The starting design is a 68-residue helical minibinder set against a pentapeptide repeat-containing protein from Pseudomonadota.

Target sequence: MMRVHIFLTCLYVSSLTLLSSGQTAAHQWDTPVPHLAERMQLVKTGNCPNCTLSDADLSYKELAGTTLTGADLRQANFMRTGLKNAILIGADVRSANFTWADLHGTDFTDANLYGASLSGSRNLSQAIFCRTVMPDGTVSNLHC

Starting design: QMPRFSRYTPRNARRFDRAADRRLRRLARRYGARNPAVRQAARAFERNWDGIRSRDDMQLMAAIIDSV

Co-folded model of the target and the binder:
Amino acid sequence: MMRVHIFLTCLYVSSLTLLSSGQTAAHQWDTPVPHLAERMQLVKTGNCPNCTLSDADLSYKELAGTTLTGADLRQANFMRTGLKNAILIGADVRSANFTWADLHGTDFTDANLYGASLSGSRNLSQAIFCRTVMPDGTVSNLHC
Amino acid sequence: QMPRFSRYTPRNARRFDRAADRRLRRLARRYGARNPAVRQAARAFERNWDGIRSRDDMQLMAAIIDSV
């Protein structure tokens, strides 16, 4: 869906109900949002270089074209998130969950994916791997 | 102000989404659709394209919208 100013998409796609993990949290009802300021920066601007976002639930998001260069994304959840052309150069994504994420053109140059899940990720052949630590710990230079 | 829900349920998420949409439309009429704070809040809301799916996301969006 192409965005116009004032994107009033109460998204109709939610009617398809690709229900995933329901409630994530053992969060208490007054528990602060983890990394609130950096999560606000990411979603408001799309530009969060060197942000601390470890353990962040970023599932079911549209993050195409965002910049996460050098970010700490260890154990972050990107399940079913759009990451088309997102820039994760130098990011620490160890143990992150990219299950069913759209990785078309996602730039993992110098990123660390050790232990990450790429299960069912879409367009994985279109992602960029250059000096990338892959989920199994090997280094890929496929797209250098 | 945006509604404050203590926990996520699908019903609370739908209520939150409708309230956010209404509030963002009001802010756009009041300050103009090109106002930078309005644009950033609308963009942030639309990154939840498959609907708000957590209490953390509701609190995050409420903080963003209420700050406009």

All structures and binding effects described here are computed predictions, not measurements.

Binder helix 3 lies along a target helix: L60 rests against the target's L36, R39 and M40, and I64 against M40 and K44. Binder D57 forms salt bridges with target R39 and K61, while D56 and Q59 flank target V33. Helix 2 reaches the target's Y60–E62 loop through R47, N48, W49 and D50, and the binder's R53 leans on Y60. Binder S6, R7 and R55 gather around target W29.

Each mutant is built on the best design so far, called the reference, and compared with it.

## Mutant 1: D21Y

D21Y is predicted to impair binding severely. Binder D21, in helix 1, has no lasting contact with the target, yet with tyrosine there the complex cannot be placed reliably. The contacts do not explain why.

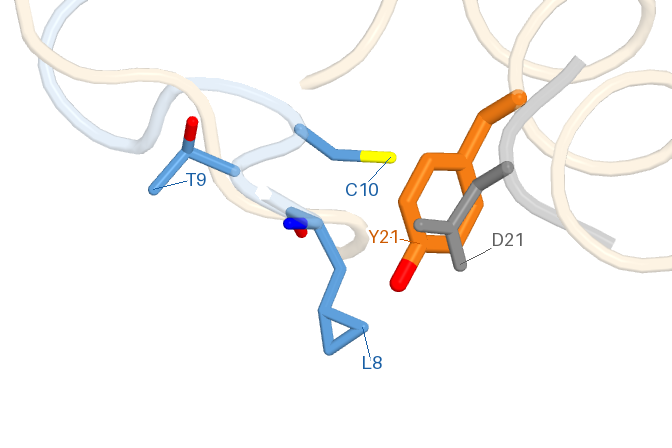
D21Y overlaid on the reference pose, with the old side chain gray, the new one orange and target residues L8, T9 and C10 blue. The close-ups each come from a single predicted structure, whose polar contacts are dashed; the description keeps to bonds found in a majority of the models.

## Mutant 2: R7M, A33Y

Together, R7M and A33Y are predicted to impair binding greatly. Binder R7 lies against target W29, whereas loop residue A33 has no regular partner. No dependable pose emerges. Arginine may suit the tryptophan ring better than methionine does, but the tyrosine could equally be responsible.

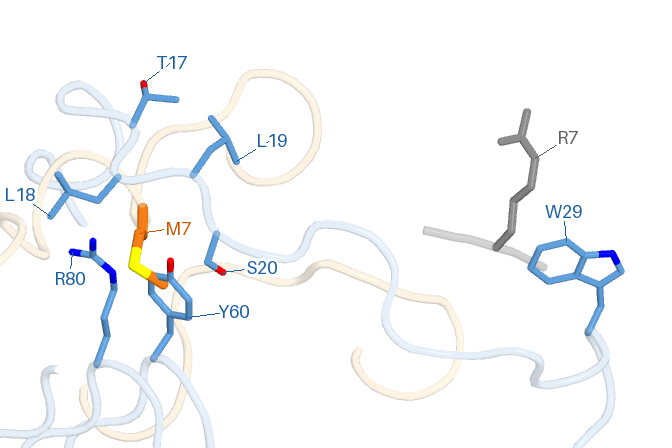
R7M on the reference pose, with target residues including W29, Y60 and R80.

## Mutant 3: A28Q, E46L, L60F

This combination is predicted to impair binding badly, and its pose is uncertain. In the reference, binder A28 makes no stable contact and E46 only grazes target E62, but L60 nestles among target L36, R39 and M40. A rigid aromatic ring might fit poorly there, though L60F is not tested alone.

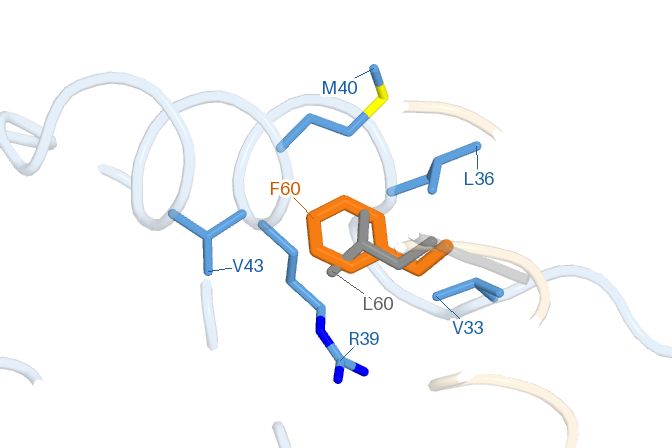
L60F on the reference pose, with target V33, L36, R39, M40 and V43.

## Mutant 4: D57L, Q59L

A large impairment of binding is predicted for D57L with Q59L. Leucine cannot reproduce binder D57's salt bridges to target R39 and K61, and Q59L alters a contact with target V33. With no trustworthy pose to inspect, the missing charge is a likely but unproven cause.

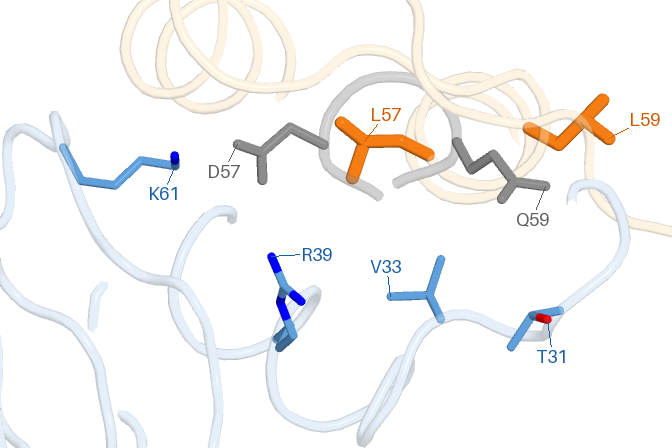
D57L and Q59L on the reference pose, with target T31, V33, R39 and K61.

## Mutant 5: E46P

E46P is predicted to impair binding sharply, leaving the binding mode unresolved. Binder E46 only brushes target E62, so little direct contact is at stake. Proline lacks a backbone NH, however, and probably disrupts helix 2, which carries R47, N48 and W49 just beyond it.

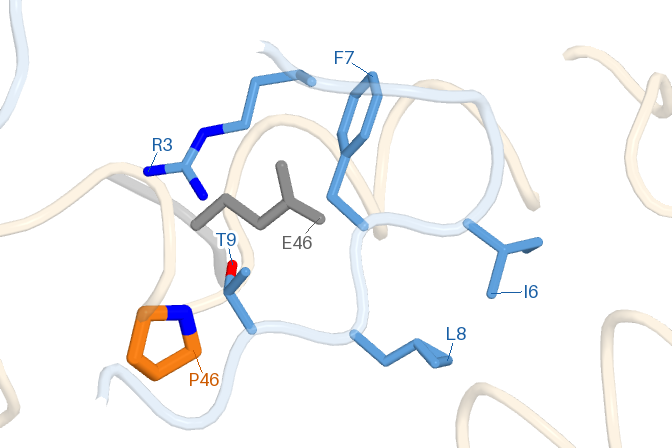
E46P on the reference pose, with target R3, I6, F7, L8 and T9.

## Mutant 6: R34K

R34K is predicted to improve binding. Neither arginine nor lysine at this binder loop position holds a contact with the target. The binder repositions, and its W49 and R55 give up hydrogen bonds to the backbone of target K61 and W29, respectively. These changes do not account for the gain. The mutant becomes the reference.

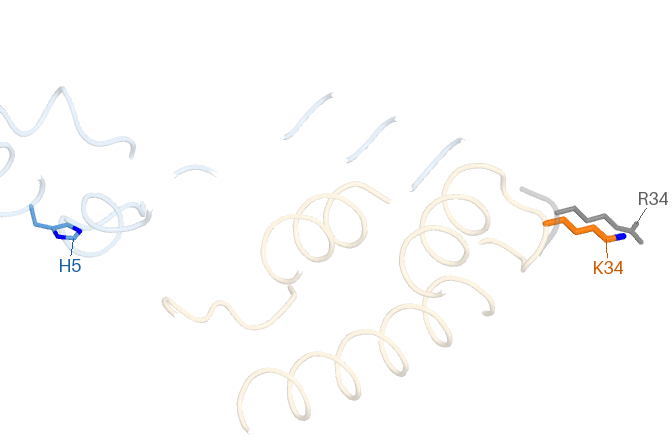
R34K, shown with target H5.

## Mutant 7: R53Y, D56E

R53Y with D56E is predicted to impair binding heavily. In the new reference, binder R53 rests on target Y60, and D56 touches target V33 while pairing with R39. Glutamate keeps the charge but extends its reach, and tyrosine replaces a flexible cation with a ring. The pose is too uncertain to show which matters.

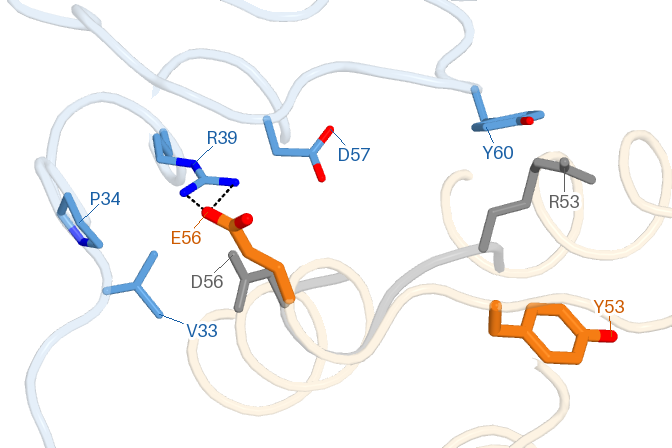
D56E and R53Y, with target V33, P34, R39, D57 and Y60.

## Mutant 8: R47W

For R47W, the prediction is greatly impaired binding. Binder R47 hydrogen-bonds to the backbone of target V43 and E62. Tryptophan keeps the bonding to E62 and spreads over V43, L58, K61, E62 and L63, but loses the bond to V43.

The binder shifts: its R4 picks up target H27 and W29 and its A63 meets L36, while A44 leaves target K44 and W49 loses a hydrogen bond to the backbone of target R80. Wider contact does not help here, perhaps because the ring displaces helix 2.

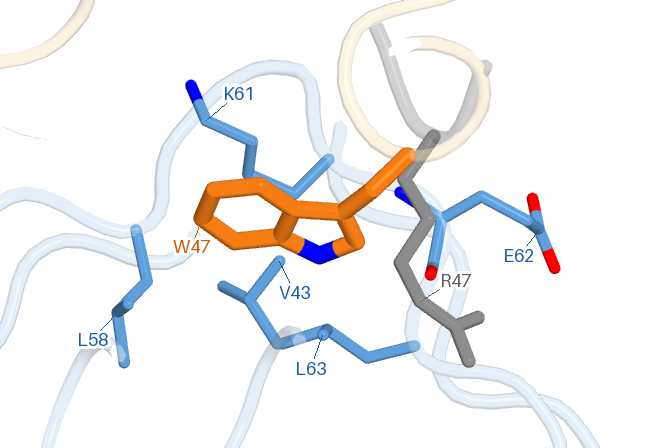
R47W with the reference laid onto the new pose, alongside target V43, L58, K61, E62 and L63.

## Mutant 9: N48E, R53L

N48E and R53L are jointly predicted to impair binding severely. Binder N48 hydrogen-bonds to target K61, and R53 lies on target Y60. Glutamate might seem a good partner for lysine, but it also brings negative charge near target E62. No credible pose results, and the mutations' effects cannot be separated.

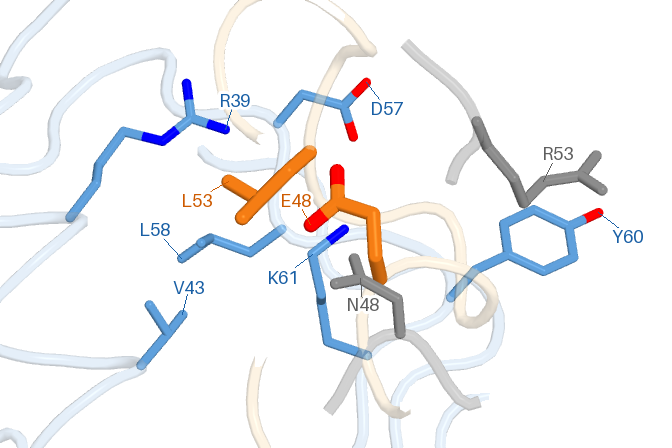
N48E and R53L on the reference pose, with target residues including R39, Y60 and K61.

## Mutant 10: S6A, R53K, I64M

These mutations are predicted to impair binding greatly. Binder S6 only skims target D30, R53 contacts target Y60, and I64 sits against target M40 and K44. Each substitution is chemically modest, yet the complex has no reliable arrangement. Shape may matter beyond charge or hydrophobicity at position 53 or 64.

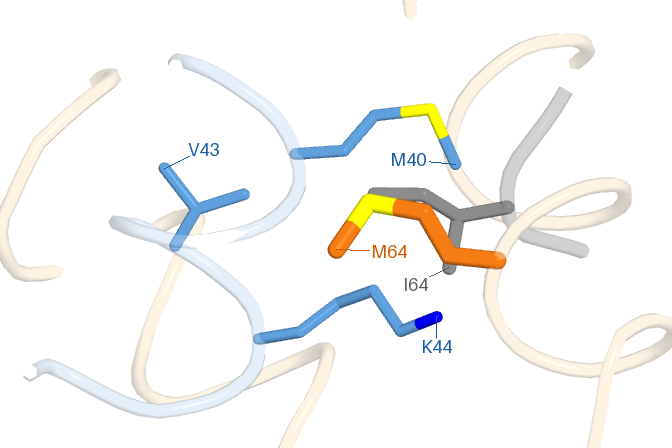
I64M on the reference pose, with target M40, V43 and K44.

## Mutant 11: W49L, R53F

Binding is predicted to be much impaired by W49L with R53F. In the reference, binder W49 covers target Y60, K61 and E62 and hydrogen-bonds to the backbone of Y60 and R80. Leucine is smaller and has no side-chain donor, while phenylalanine removes R53's charge beside target Y60. Either could explain the ill-defined pose.

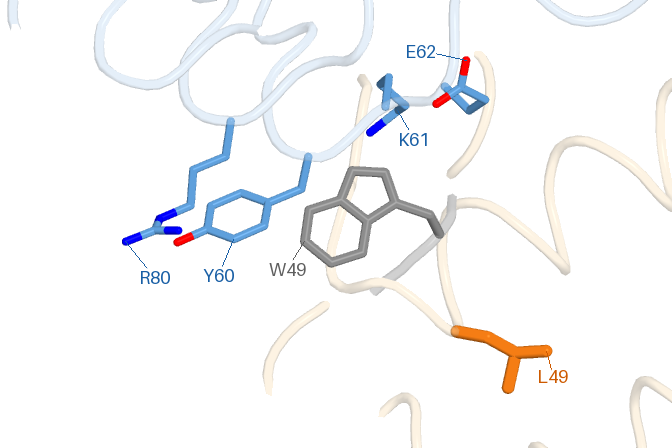
W49L on the reference pose, with target Y60, K61, E62 and R80.

## Mutant 12: Q40R, R53L, R55K

This set is predicted to impair binding badly, with no convincing placement of the binder. Binder Q40 lies against target K44, where arginine could be repelled. R53L again changes the partner of target Y60, and R55K replaces a residue that hydrogen-bonds to the backbone of target T31. None can be singled out.

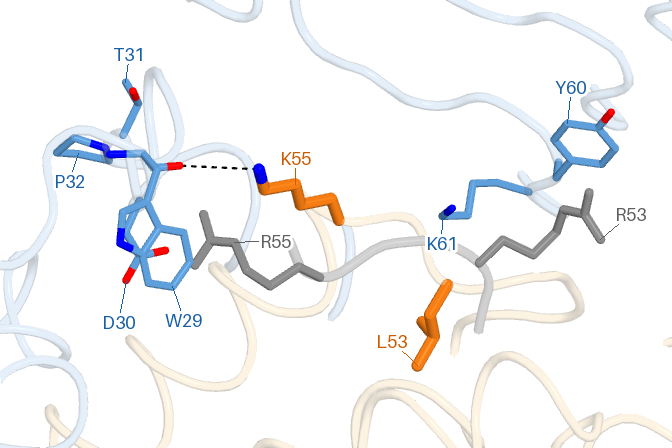
R55K and R53L, with target W29, D30, T31, P32, Y60 and K61.

## Mutant 13: E46R, R55K

E46R with R55K is predicted to improve binding. Binder position 46 has no persistent target contact before or after. At position 55, lysine trades arginine's hold on target T31 for contact with W29 and a salt bridge to D30. The pose adjusts, bringing binder R4 onto W29 too.

The new charge pair may help, as may the charge reversal at 46. R55K is evidently tolerable in this setting, and both mutations enter the reference.

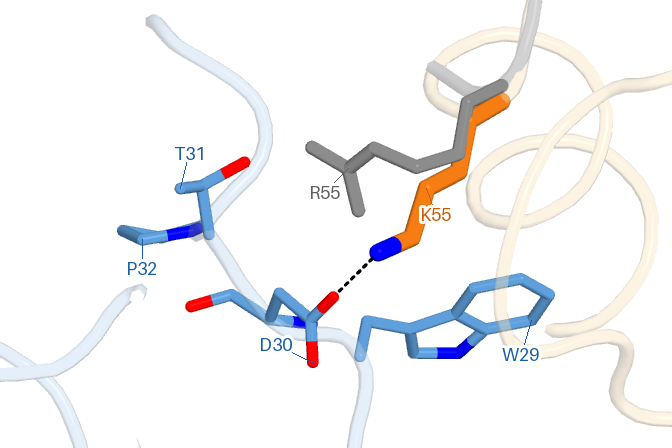
R55K, with target W29, D30, T31 and P32.

## Mutant 14: R43K, L60W

A steep impairment of binding is predicted for R43K with L60W. Binder R43 hydrogen-bonds to the backbone of target T45, and L60 still sits among target L36, R39 and M40. As with mutant 3, an aromatic at 60 accompanies an unresolved pose. That suggests limited room, although R43K may contribute.

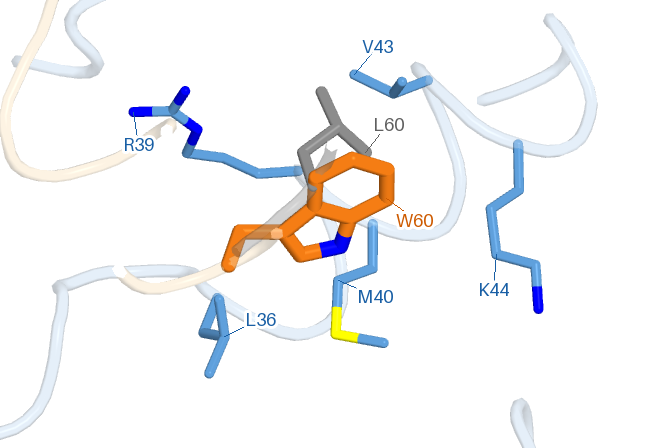
L60W, with target L36, R39, M40, V43 and K44.

## Mutant 15: A13R, N48Q, K55R

Taken together, A13R, N48Q and K55R are predicted to improve binding. Binder position 13 forms no regular contact either way. At 48, glutamine exchanges asparagine's bond to target K61 for contact with E62 and a hydrogen bond to its backbone, plausibly through its longer reach. The restored R55 leaves target W29 and D30 and bonds to the T31 backbone again.

As the binder resettles, its Q40 and R47 gain hydrogen bonds to the backbone of target K44 and A64, respectively. Binder S6 replaces R4 on target W29, and A44 withdraws from target V43 and K44. Better backbone bonding may underlie the gain, but no single mutation can be credited. All three are carried forward.

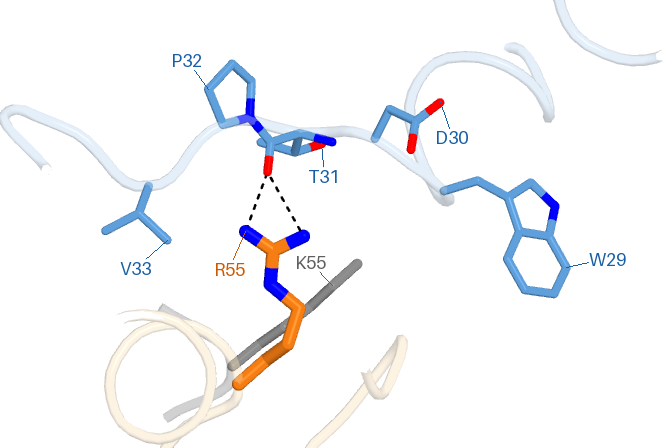
K55R, with target W29, D30, T31, P32 and V33.

## Mutant 16: A63W

A63W is predicted to impair binding greatly. Binder A63 fits against target L36 and M40, and tryptophan keeps those contacts while adding V33. Binder R4 also gains a salt bridge to target D30. However, S6 leaves target W29, and R47 and R55 lose their hydrogen bonds to the backbone of target E62 and T31, respectively. The bulky ring seems to strain contacts well beyond its own site.

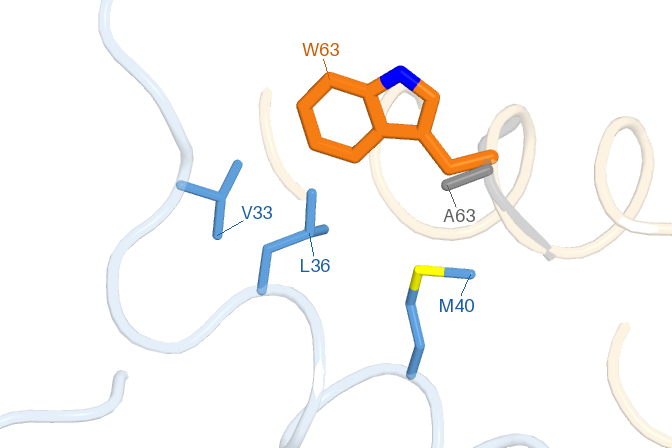
A63W, with target V33, L36 and M40.

## Mutant 17: Q40Y, D57E

Q40Y with D57E is predicted to impair binding sharply. Binder Q40 lies along target K44 and bonds to its backbone, whereas tyrosine hardly reaches that residue. E57 keeps the salt bridges to target R39 and K61, but binder Q48 loses its packing against target E62, and G51 its backbone bond to K61. Either the lost amide or the longer acid could loosen helix 2.

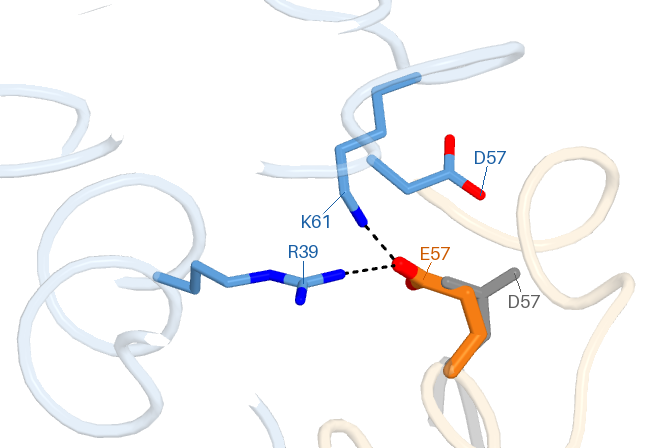
Binder D57E, with the target's R39, D57 and K61.

## Mutant 18: R47S, Q48A, Q59E

These mutations are predicted to impair binding severely, and no dependable pose remains. Binder R47 bonds to the backbone of target E62 and A64, and Q48 to that of E62. Serine and alanine are probably too short to do the same, while Q59E adds charge beside the nonpolar target V33.

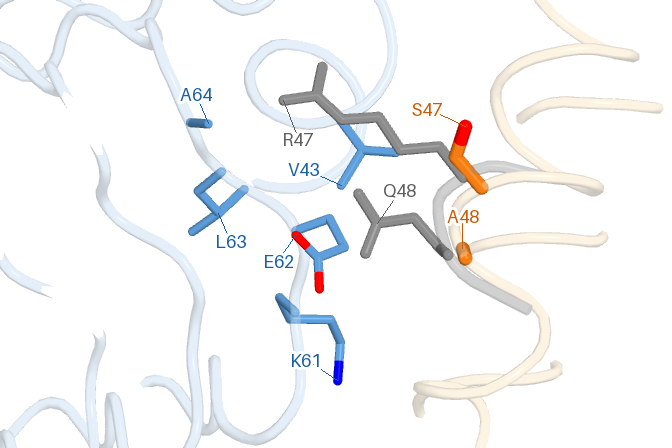
R47S and Q48A on the reference pose, with target V43, K61, E62, L63 and A64.

## The final design and what the target favors

Mutant 15 is the best design overall, differing from the start by A13R, R34K, E46R and N48Q. Its predicted binding is greatly improved, and its interface is modelled with confidence. Of the four changed residues, only Q48 consistently touches the target, so direct contacts explain the gain only in part.

Final design: QMPRFSRYTPRNRRRFDRAADRRLRRLARRYGAKNPAVRQAARAFRRQWDGIRSRDDMQLMAAIIDSV

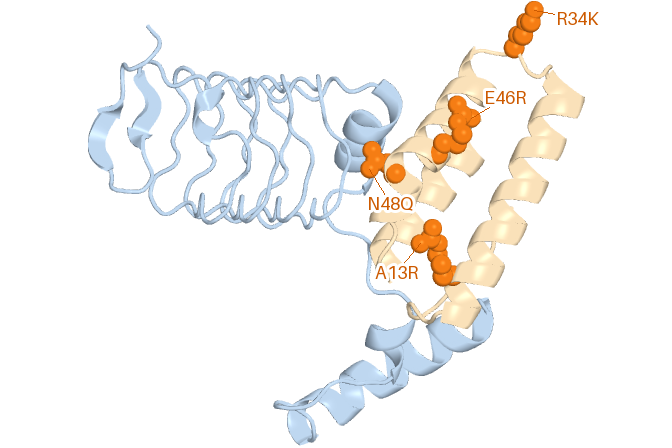
The final complex, with the target pale blue, the binder pale orange and side chains that differ from the start as orange spheres.

The predictions favor compact nonpolar side chains against the target's L36, M40 and V43 patch: leucine at binder position 60, alanine at 63 and isoleucine at 64. Beside them, an aspartate at 57 pairs with target R39 and K61, D56 and Q59 border target V33, and S67 hydrogen-bonds to target K44.

The target's exposed backbone appears to suit long polar side chains. Binder Q40 bonds to target K44, R47 to E62 and A64, Q48 to E62, and R55 to T31, while G51 bonds to K61 through its own backbone. Lysine is also workable at 55. Arginine is the safest choice at 53, against target Y60: every replacement comes with impaired predicted binding, though always alongside other mutations.

The predictions most clearly disfavor tryptophan at binder position 47 or 63, proline at 46 and tyrosine at 21. Less directly, they argue against aromatics at 60, removing the charge at 57, and shortening 47 and 48. Overall, they favor preserving the backbone hydrogen bonds along helix 2 over adding bulk for extra contact.